An arginine on a β-strand stood in the middle of the target site, among aromatic and aliphatic side chains and several loops. The target was the protein component of ribonuclease P from Prevotellaceae, and the binder was a helical miniprotein of 74 residues. All structures and binding outcomes described here were predicted by computation, not measured.

Target sequence: MPTVRPFKLSKWERICGRTLLEKLFTGGKSKSFSVFPLRVVYLLTDQPDGDLQHVVPVKMMVSVSKRHFKRAVKRNRVKRQVREAYRLNKEIVVSAMADSPNRQLLLGFIWMSDELHDSDTVTRSMQVLLKRIADKL

Starting binder: MDEEEMMLRSIYDFIPTFPKLALNMFIDDLEEIKETGKFTDKAKKLLKKILERFKKNDPEIYEKAKKEYKKVIQ

Backbone model:
Amino acid sequence: MPTVRPFKLSKWERICGRTLLEKLFTGGKSKSFSVFPLRVVYLLTDQPDGDLQHVVPVKMMVSVSKRHFKRAVKRNRVKRQVREAYRLNKEIVVSAMADSPNRQLLLGFIWMSDELHDSDTVTRSMQVLLKRIADKL
Amino acid sequence: MDEEEMMLRSIYDFIPTFPKLALNMFIDDLEEIKETGKFTDKAKKLLKKILERFKKNDPEIYEKAKKEYKKVIQ
Repeated sequence: MPTVRPFKLSKWERICGRTLLEKLFTGGKSKSFSVFPLRVVYLLTDQPDGDLQHVVPVKMMVSVSKRHFKRAVKRNRVKRQVREAYRLNKEIVVSAMADSPNRQLLLGFIWMSDELHDSDTVTRSMQVLLKRIADKL
Repeated sequence: MDEEEMMLRSIYDFIPTFPKLALNMFIDDLEEIKETGKFTDKAKKLLKKILERFKKNDPEIYEKAKKEYKKVIQ
């Protein structure tokens, strides 16, 4: 019986630092759409110069505004829930990037709701978001 | 609040800090509304509030947003 490996979301698959966030949010070339309770902002860009040891096809981040939840505990709980949904379904977009090794997909997931939602709801929305992006790649 | 209204509200929050992103969101949402035919009175009110916030924050982005809005609403 084969060993089932856990799906991993490494630190290299997360958007860290200002340069990529600025490309995604200020560059003017991003596309977006929504499947409640998430909006995704995405940008297909060239692989960054520099660190060849940590080249990954997709990087992501999660944003949860203080206007939705004043307490950091709730915002962090939502961020973990969204990251978990992505981690379990990321192959939808990672596999779609296989033919584009010089490109990198940047994803920003934005929480839209004033309420918490169960993990099944967040996961269904994540799957739809990722399938729609993959179809456009 | 319905899902269409929440979609449009997310644009409003980005306008002061990320006006180019907000413009792209606005254009993409207009396209979705046009394709689905879901153009409610509440959506119209929210789209007008978004245009006013563009006008206050970035008049050049506002003119682009207004042009795209006219293509869909008329």

Each mutant carried substitutions in the binder and was compared with the template, the best design up to that point.

## Mutant 1

Compared with the starting template, p.Phe18Tyr produced tighter predicted binding. Binder residue 18, in a loop, lay against target Phe25 and Thr26 both before and after. The added hydroxyl formed no identified bond, so the contacts did not explain the gain. This mutant became the template.

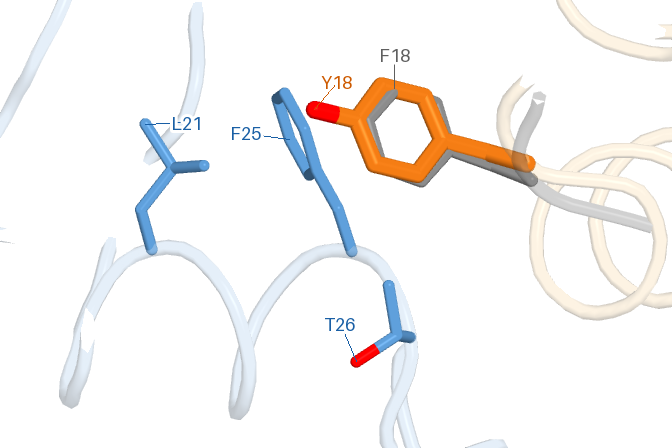
Binder p.Phe18Tyr beside target Leu21, Phe25 and Thr26, with the old side chain gray, the new one orange and target residues blue. Only one of the repeated predictions is pictured each time, with dashes for its possible hydrogen bonds; the description keeps to bonds found in a majority of the models.

## Mutant 2

The effect of p.Lys20Tyr/p.Leu21Phe/p.Asp28Glu was a sharp reduction in predicted binding, with no reliable placement of the binder. In the template's second helix, Lys20 grazed target Thr26, Leu21 rested on target Phe25 and Val41, and Asp28 bonded to target Lys31 and the Ser32 backbone. All three side chains grew, and none could be blamed individually.

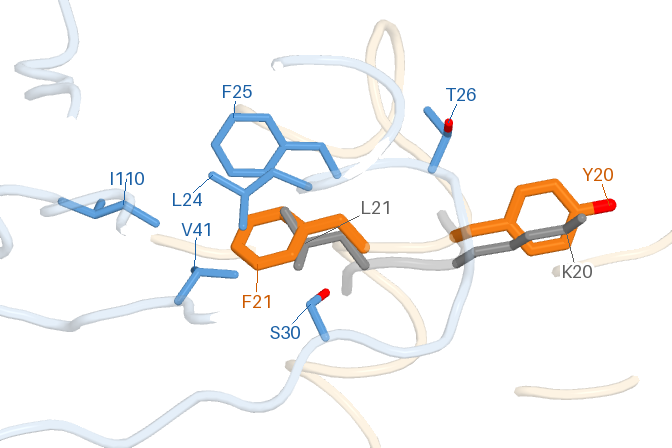
Binder p.Lys20Tyr/p.Leu21Phe near target Phe25, Thr26, Ser30 and Val41.

## Mutant 3

The binder carrying p.Leu21Arg showed a large loss of predicted affinity and could not be positioned with confidence. Leucine had covered the nonpolar side chains of target Phe25 and Val41, where a long, charged replacement was probably costly to bury.

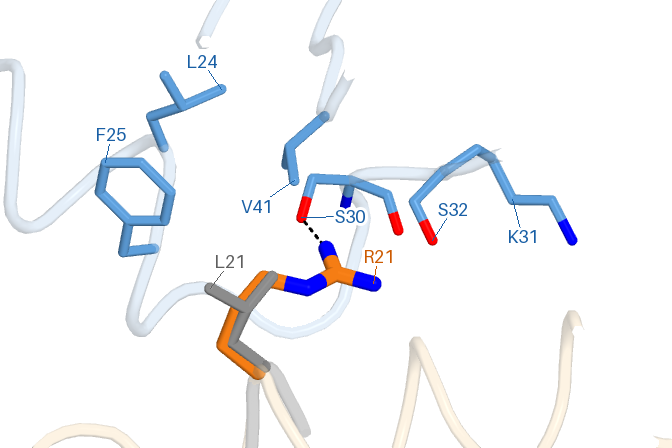
Binder p.Leu21Arg among target Leu24, Phe25, Ser32 and Val41.

## Mutant 4

Introducing p.Met7Leu lowered predicted affinity. Met7, in the binder's first helix, had contacted target Ser34 and Met112 and made a backbone hydrogen bond to target Arg39. Leucine retained only the Met112 contact, perhaps because its shorter, branched side chain could not span the surface.

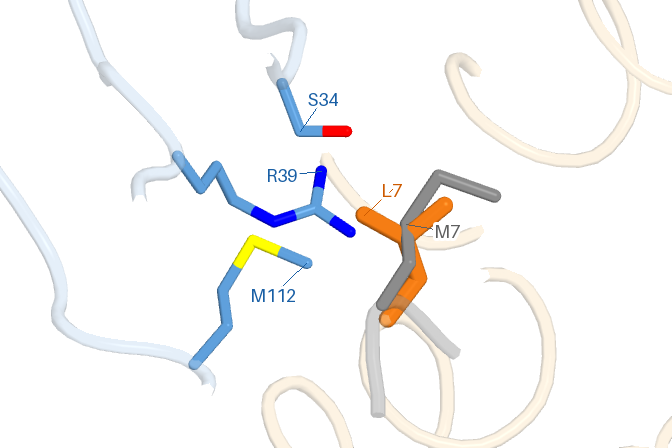
Binder p.Met7Leu with target Ser34, Arg39 and Met112.

## Mutant 5

Relative to the template, p.Arg9Asp gave looser predicted binding. Arg9, in the first helix, had paired with target Asp114 while lying near the like charge of target Arg67. Aspartate instead made a salt bridge and a backbone hydrogen bond to Arg67.

Elsewhere, binder Asp13 and Met25 gained hydrogen bonds, but binder Met7 left target Ser34 and binder Glu32 lost its salt bridge to target Arg132. The lost contacts apparently outweighed an attractive local charge match.

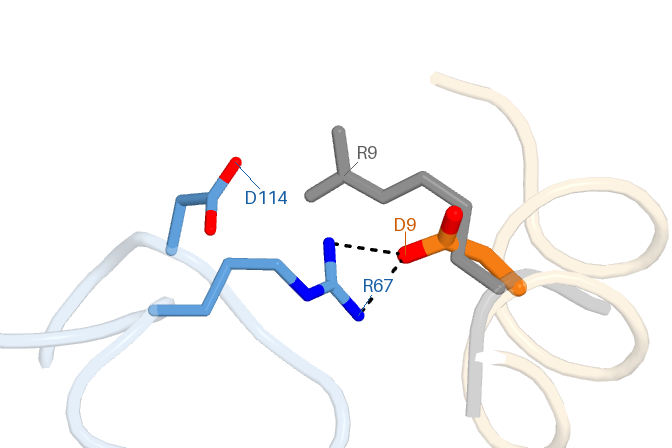
Binder p.Arg9Asp with target Arg67 and Asp114.

## Mutant 6

The p.Met7Trp substitution did essentially nothing to predicted binding, and the template was retained. Tryptophan preserved the interactions with target Met112 and Arg39, and hydrogen-bonded to target Ser34 where methionine had simply packed. Together with the leucine result, this suggested that reach mattered here and that bulk was tolerated.

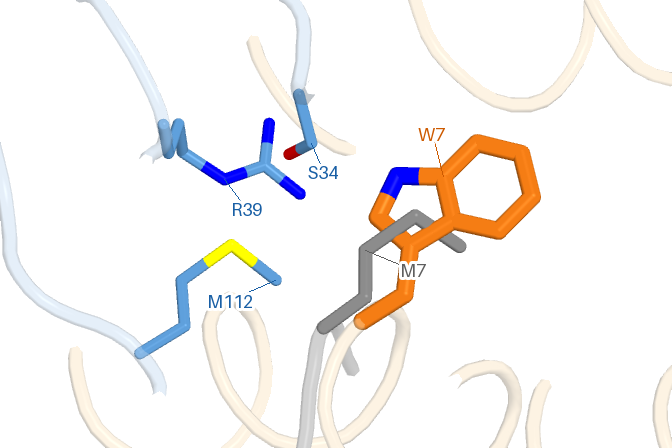
Binder p.Met7Trp with target Ser34, Arg39 and Met112.

## Mutant 7

With p.Leu21Ile, the binder showed a loss of predicted affinity. Isoleucine still met target Phe25 and Val41 and also touched target Ser30. Although a few contacts appeared elsewhere, the salt bridges from binder Asp28 and Glu32 to target Lys31 and Arg132, respectively, disappeared. Branching closer to the backbone may have shifted the second helix, implying that shape mattered as well as hydrophobicity.

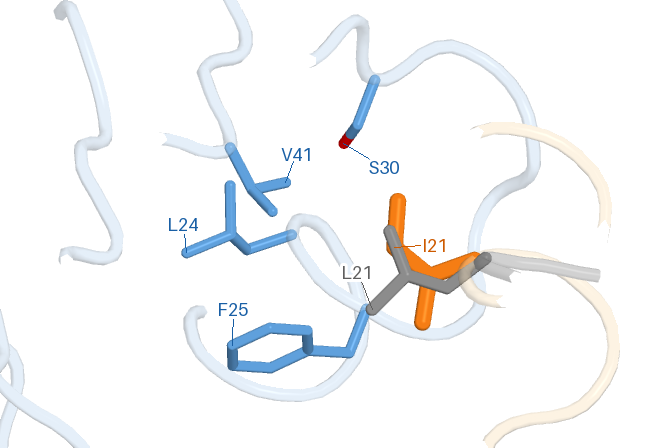
Binder p.Leu21Ile among target Leu24, Phe25, Ser30 and Val41.

## Mutant 8

The p.Met6Ala substitution raised predicted affinity substantially. Met6, in the first helix, had lain on target Phe36 and Ser113, whereas alanine touched only Phe36. Binder Arg9 gained a backbone hydrogen bond to target Arg67, and binder Asp13 a hydrogen bond to target Ser65. Removing bulk plausibly let the helix settle better against the target's loops. This mutant became the template.

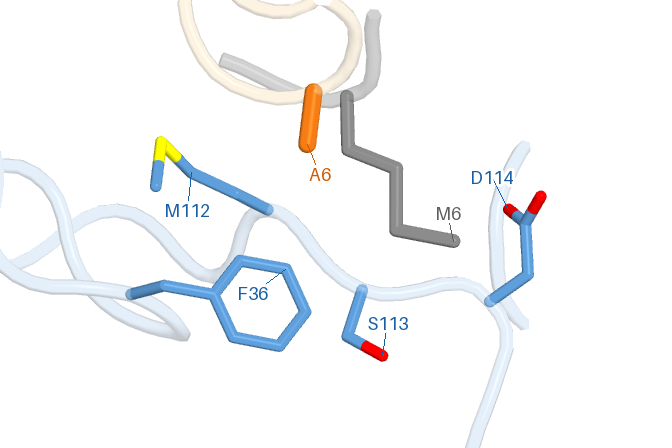
Binder p.Met6Ala near target Phe36, Met112, Ser113 and Asp114.

## Mutant 9

Against the new template, p.Glu3Lys/p.Leu21Phe/p.Met25Phe produced far looser predicted binding, without a dependable pose. Binder Glu3 had contacted target Phe36, binder Leu21 target Phe25 and Val41, and binder Met25 target Arg39. Two new rings may have crowded the second helix's binding face. Phenylalanine at position 21 had also featured in mutant 2, but neither mutant isolated it.

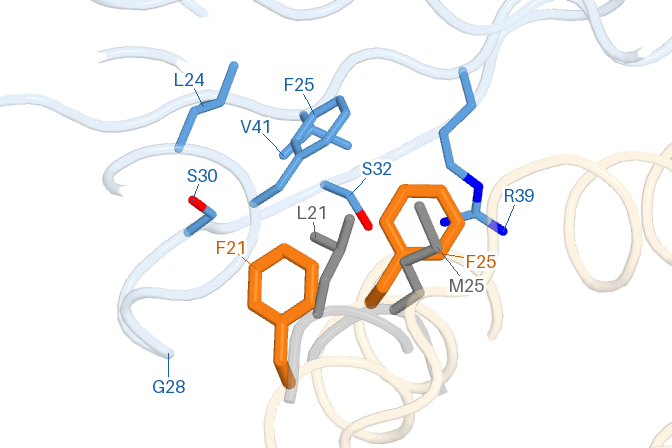
Binder p.Leu21Phe/p.Met25Phe, superimposed on the earlier design's pose, near target Phe25, Arg39 and Val41.

## Mutant 10

The p.Phe14Leu substitution greatly reduced predicted binding. The ring of Phe14, in the first helix, had rested on target Ile110, which leucine scarcely reached. The two hydrogen bonds gained in mutant 8 also vanished, suggesting that this nonpolar contact helped seat the helix.

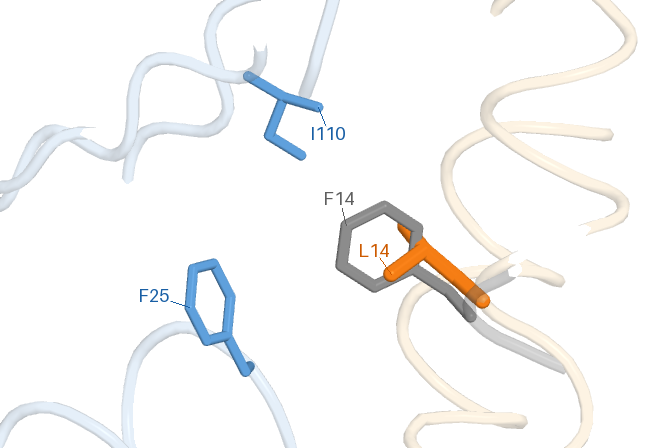
Binder p.Phe14Leu with target Phe25 and Ile110.

## Mutant 11

The binder carrying p.Glu3Pro/p.Thr36Lys/p.Lys67Ala showed a gain in predicted affinity. Proline, like glutamate, contacted target Phe36, and its nonpolar ring may have suited both that surface and the start of a helix. Binder positions 36 and 67, in the second and fourth helices, made no persistent target contact before or after, and binder Arg9 lost its hydrogen bond to target Arg67. The gain could not be assigned to one substitution, and all three entered the template.

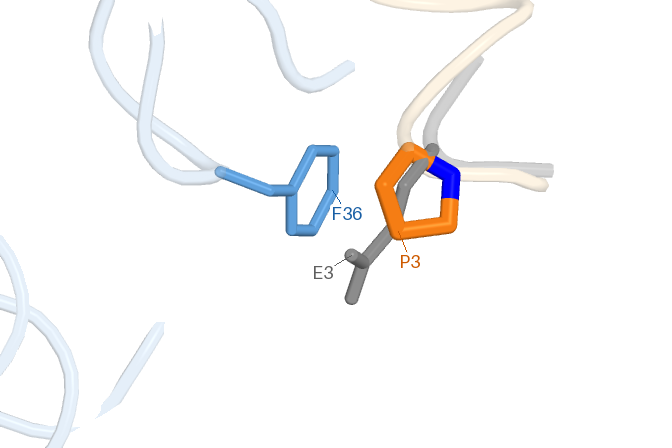
Binder p.Glu3Pro beside target Phe36.

## Mutant 12

Introducing p.Ala6Leu/p.Ser10Tyr/p.Met25Val lowered predicted affinity steeply and left the binding mode unresolved. In the template, Ala6 met target Phe36, Ser10 hydrogen-bonded to target Arg39 and touched target Met112, and Met25 lay on Arg39. Enlarging two small first-helix residues could have caused crowding, and valine might have fallen short of Arg39, but these effects were not separated.

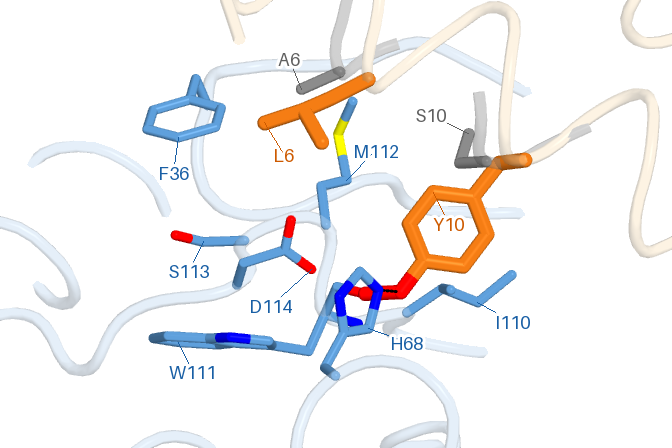
Binder p.Ala6Leu/p.Ser10Tyr near target Phe36, Ile110, Met112 and Asp114.

## Mutant 13

Compared with the template, p.Asn24Met produced looser predicted binding. Asn24, in the second helix, had hydrogen-bonded to the backbone of target Gly28 and Ser30. Methionine, lacking the amide, only brushed them. New contacts from binder Phe14 and Asp28 evidently did not make up for the released loop.

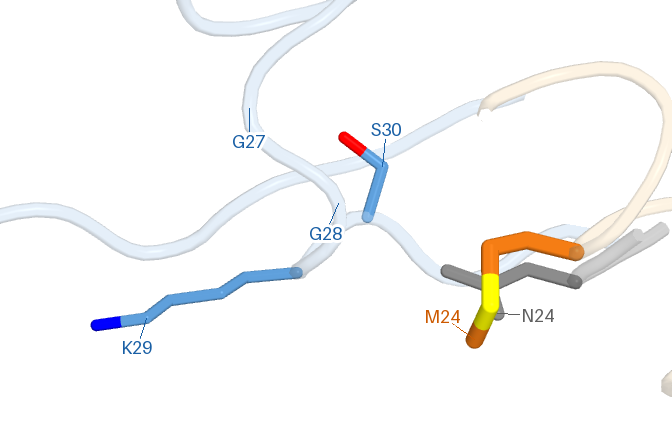
Binder p.Asn24Met beside the target loop from Gly27 to Ser30.

## Mutant 14

The effect of p.Ile11Gln was to reduce predicted binding. Both side chains made only glancing contact with target Arg39. Binder Phe14, Asn24 and Met25 gained contacts, while binder Met7 and Ser10 lost their packing on target Ser34 and Met112, respectively. Isoleucine may therefore have acted indirectly, by supporting its neighbors in the first helix.

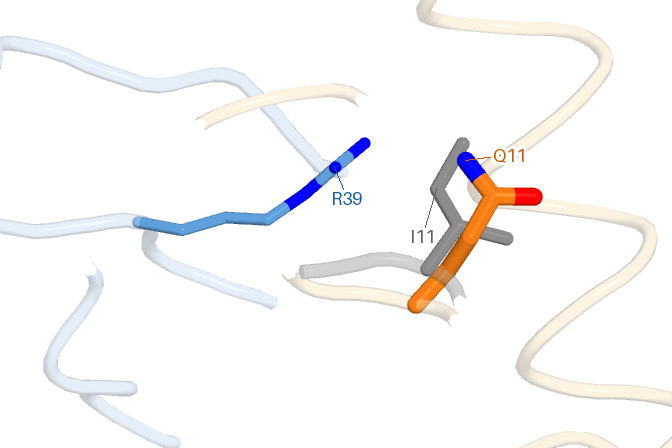
Binder p.Ile11Gln near target Arg39.

## Mutant 15

With p.Asp29Gln, the binder showed a severe loss of predicted affinity, and no trustworthy pose emerged. Asp29, in the second helix, had formed a salt bridge with target Arg39. Glutamine was longer and neutral, and probably left that arginine without a countercharge within the interface.

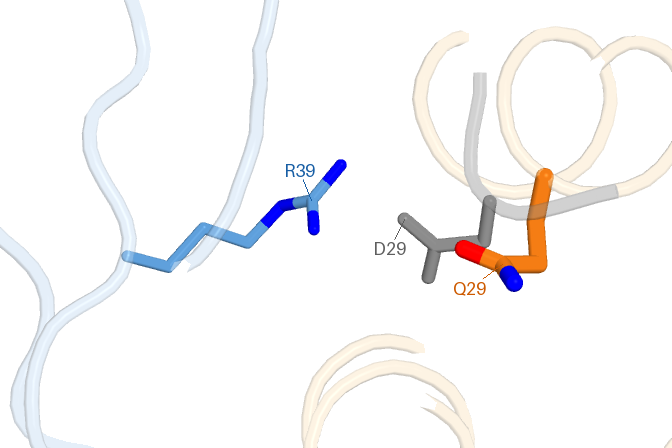
Binder p.Asp29Gln with target Arg39.

## Mutant 16

Applied to the current template, p.Phe14Leu lowered predicted affinity, though less drastically than in mutant 10. Leucine again gave up most of the ring's contact with target Ile110, and binder Arg9 now lay near the like-charged target Arg67. The preference for phenylalanine thus held in two backgrounds.

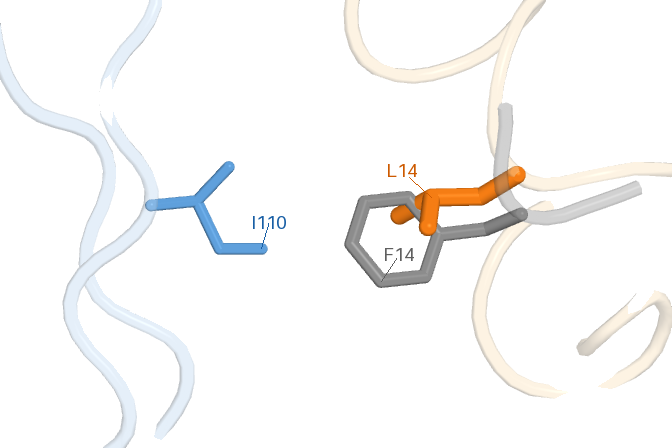
Binder p.Phe14Leu with target Ile110.

## Mutant 17

Relative to the template, p.Ile11Trp/p.Asp28Tyr/p.Glu32Tyr gave much looser predicted binding. Binder Trp11, like isoleucine, hardly touched target Arg39. Binder Tyr28 exchanged a hydrogen bond to the target Ser32 backbone for packing on target Phe33, and binder Tyr32 forfeited the salt bridge to target Arg132 without a stable replacement.

Binder Met25 reached target Val41, but binder Pro3, Met7 and Asp13 each lost a packing contact. Removing two acids beside a basic surface probably contributed, although no substitution was tested alone.

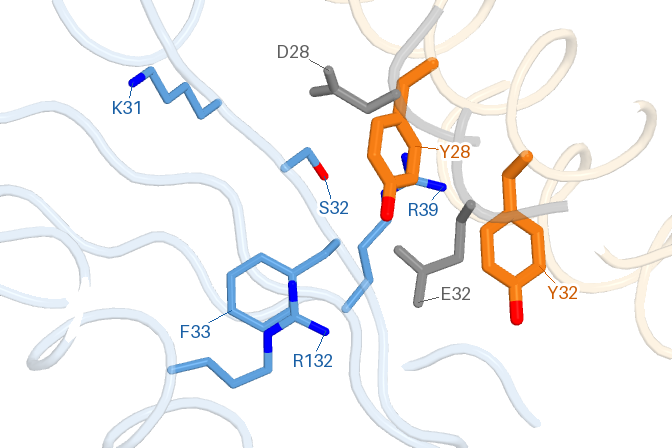
Binder p.Asp28Tyr/p.Glu32Tyr near target Ser32, Phe33, Arg39 and Arg132.

## Final design and site preferences

Mutant 11 was the best design overall, carrying p.Glu3Pro/p.Met6Ala/p.Phe18Tyr/p.Thr36Lys/p.Lys67Ala. Its interface was modelled with confidence, and its predicted binding was far better than that of the starting binder.

Final binder: MDPEEAMLRSIYDFIPTYPKLALNMFIDDLEEIKEKGKFTDKAKKLLKKILERFKKNDPEIYEKAKAEYKKVIQ

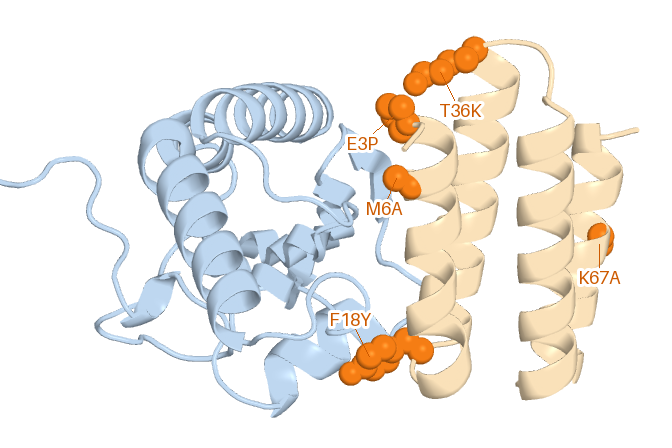
The whole final complex, with the target pale blue, the binder pale orange and side chains differing from the start as orange spheres.

The predictions favored a binder that surrounded target Arg39 with an acid at position 29, supported by Ser10, Met25 and the backbone of residue 7. Nonpolar packing was best supplied by binder Phe14 on target Ile110, binder Leu21 on target Phe25 and Val41, and binder Tyr18 on target Phe25 and Thr26. Position 6 favored a small side chain against target Phe36, with Pro3 accommodated nearby, while position 7 favored a long one, either methionine or tryptophan.

At the polar margins, the predictions favored an amide at binder position 24 for the target's loop backbone. The best design also kept acids at positions 13, 28 and 32, facing target Arg67, Ser32 and Arg132, respectively. The changes predicted to be best avoided were neutralizing Asp29, shrinking Phe14, placing charge or β-branching at position 21, making Ile11 polar, reversing the charge of Arg9, and adding several bulky side chains to the binding face at once.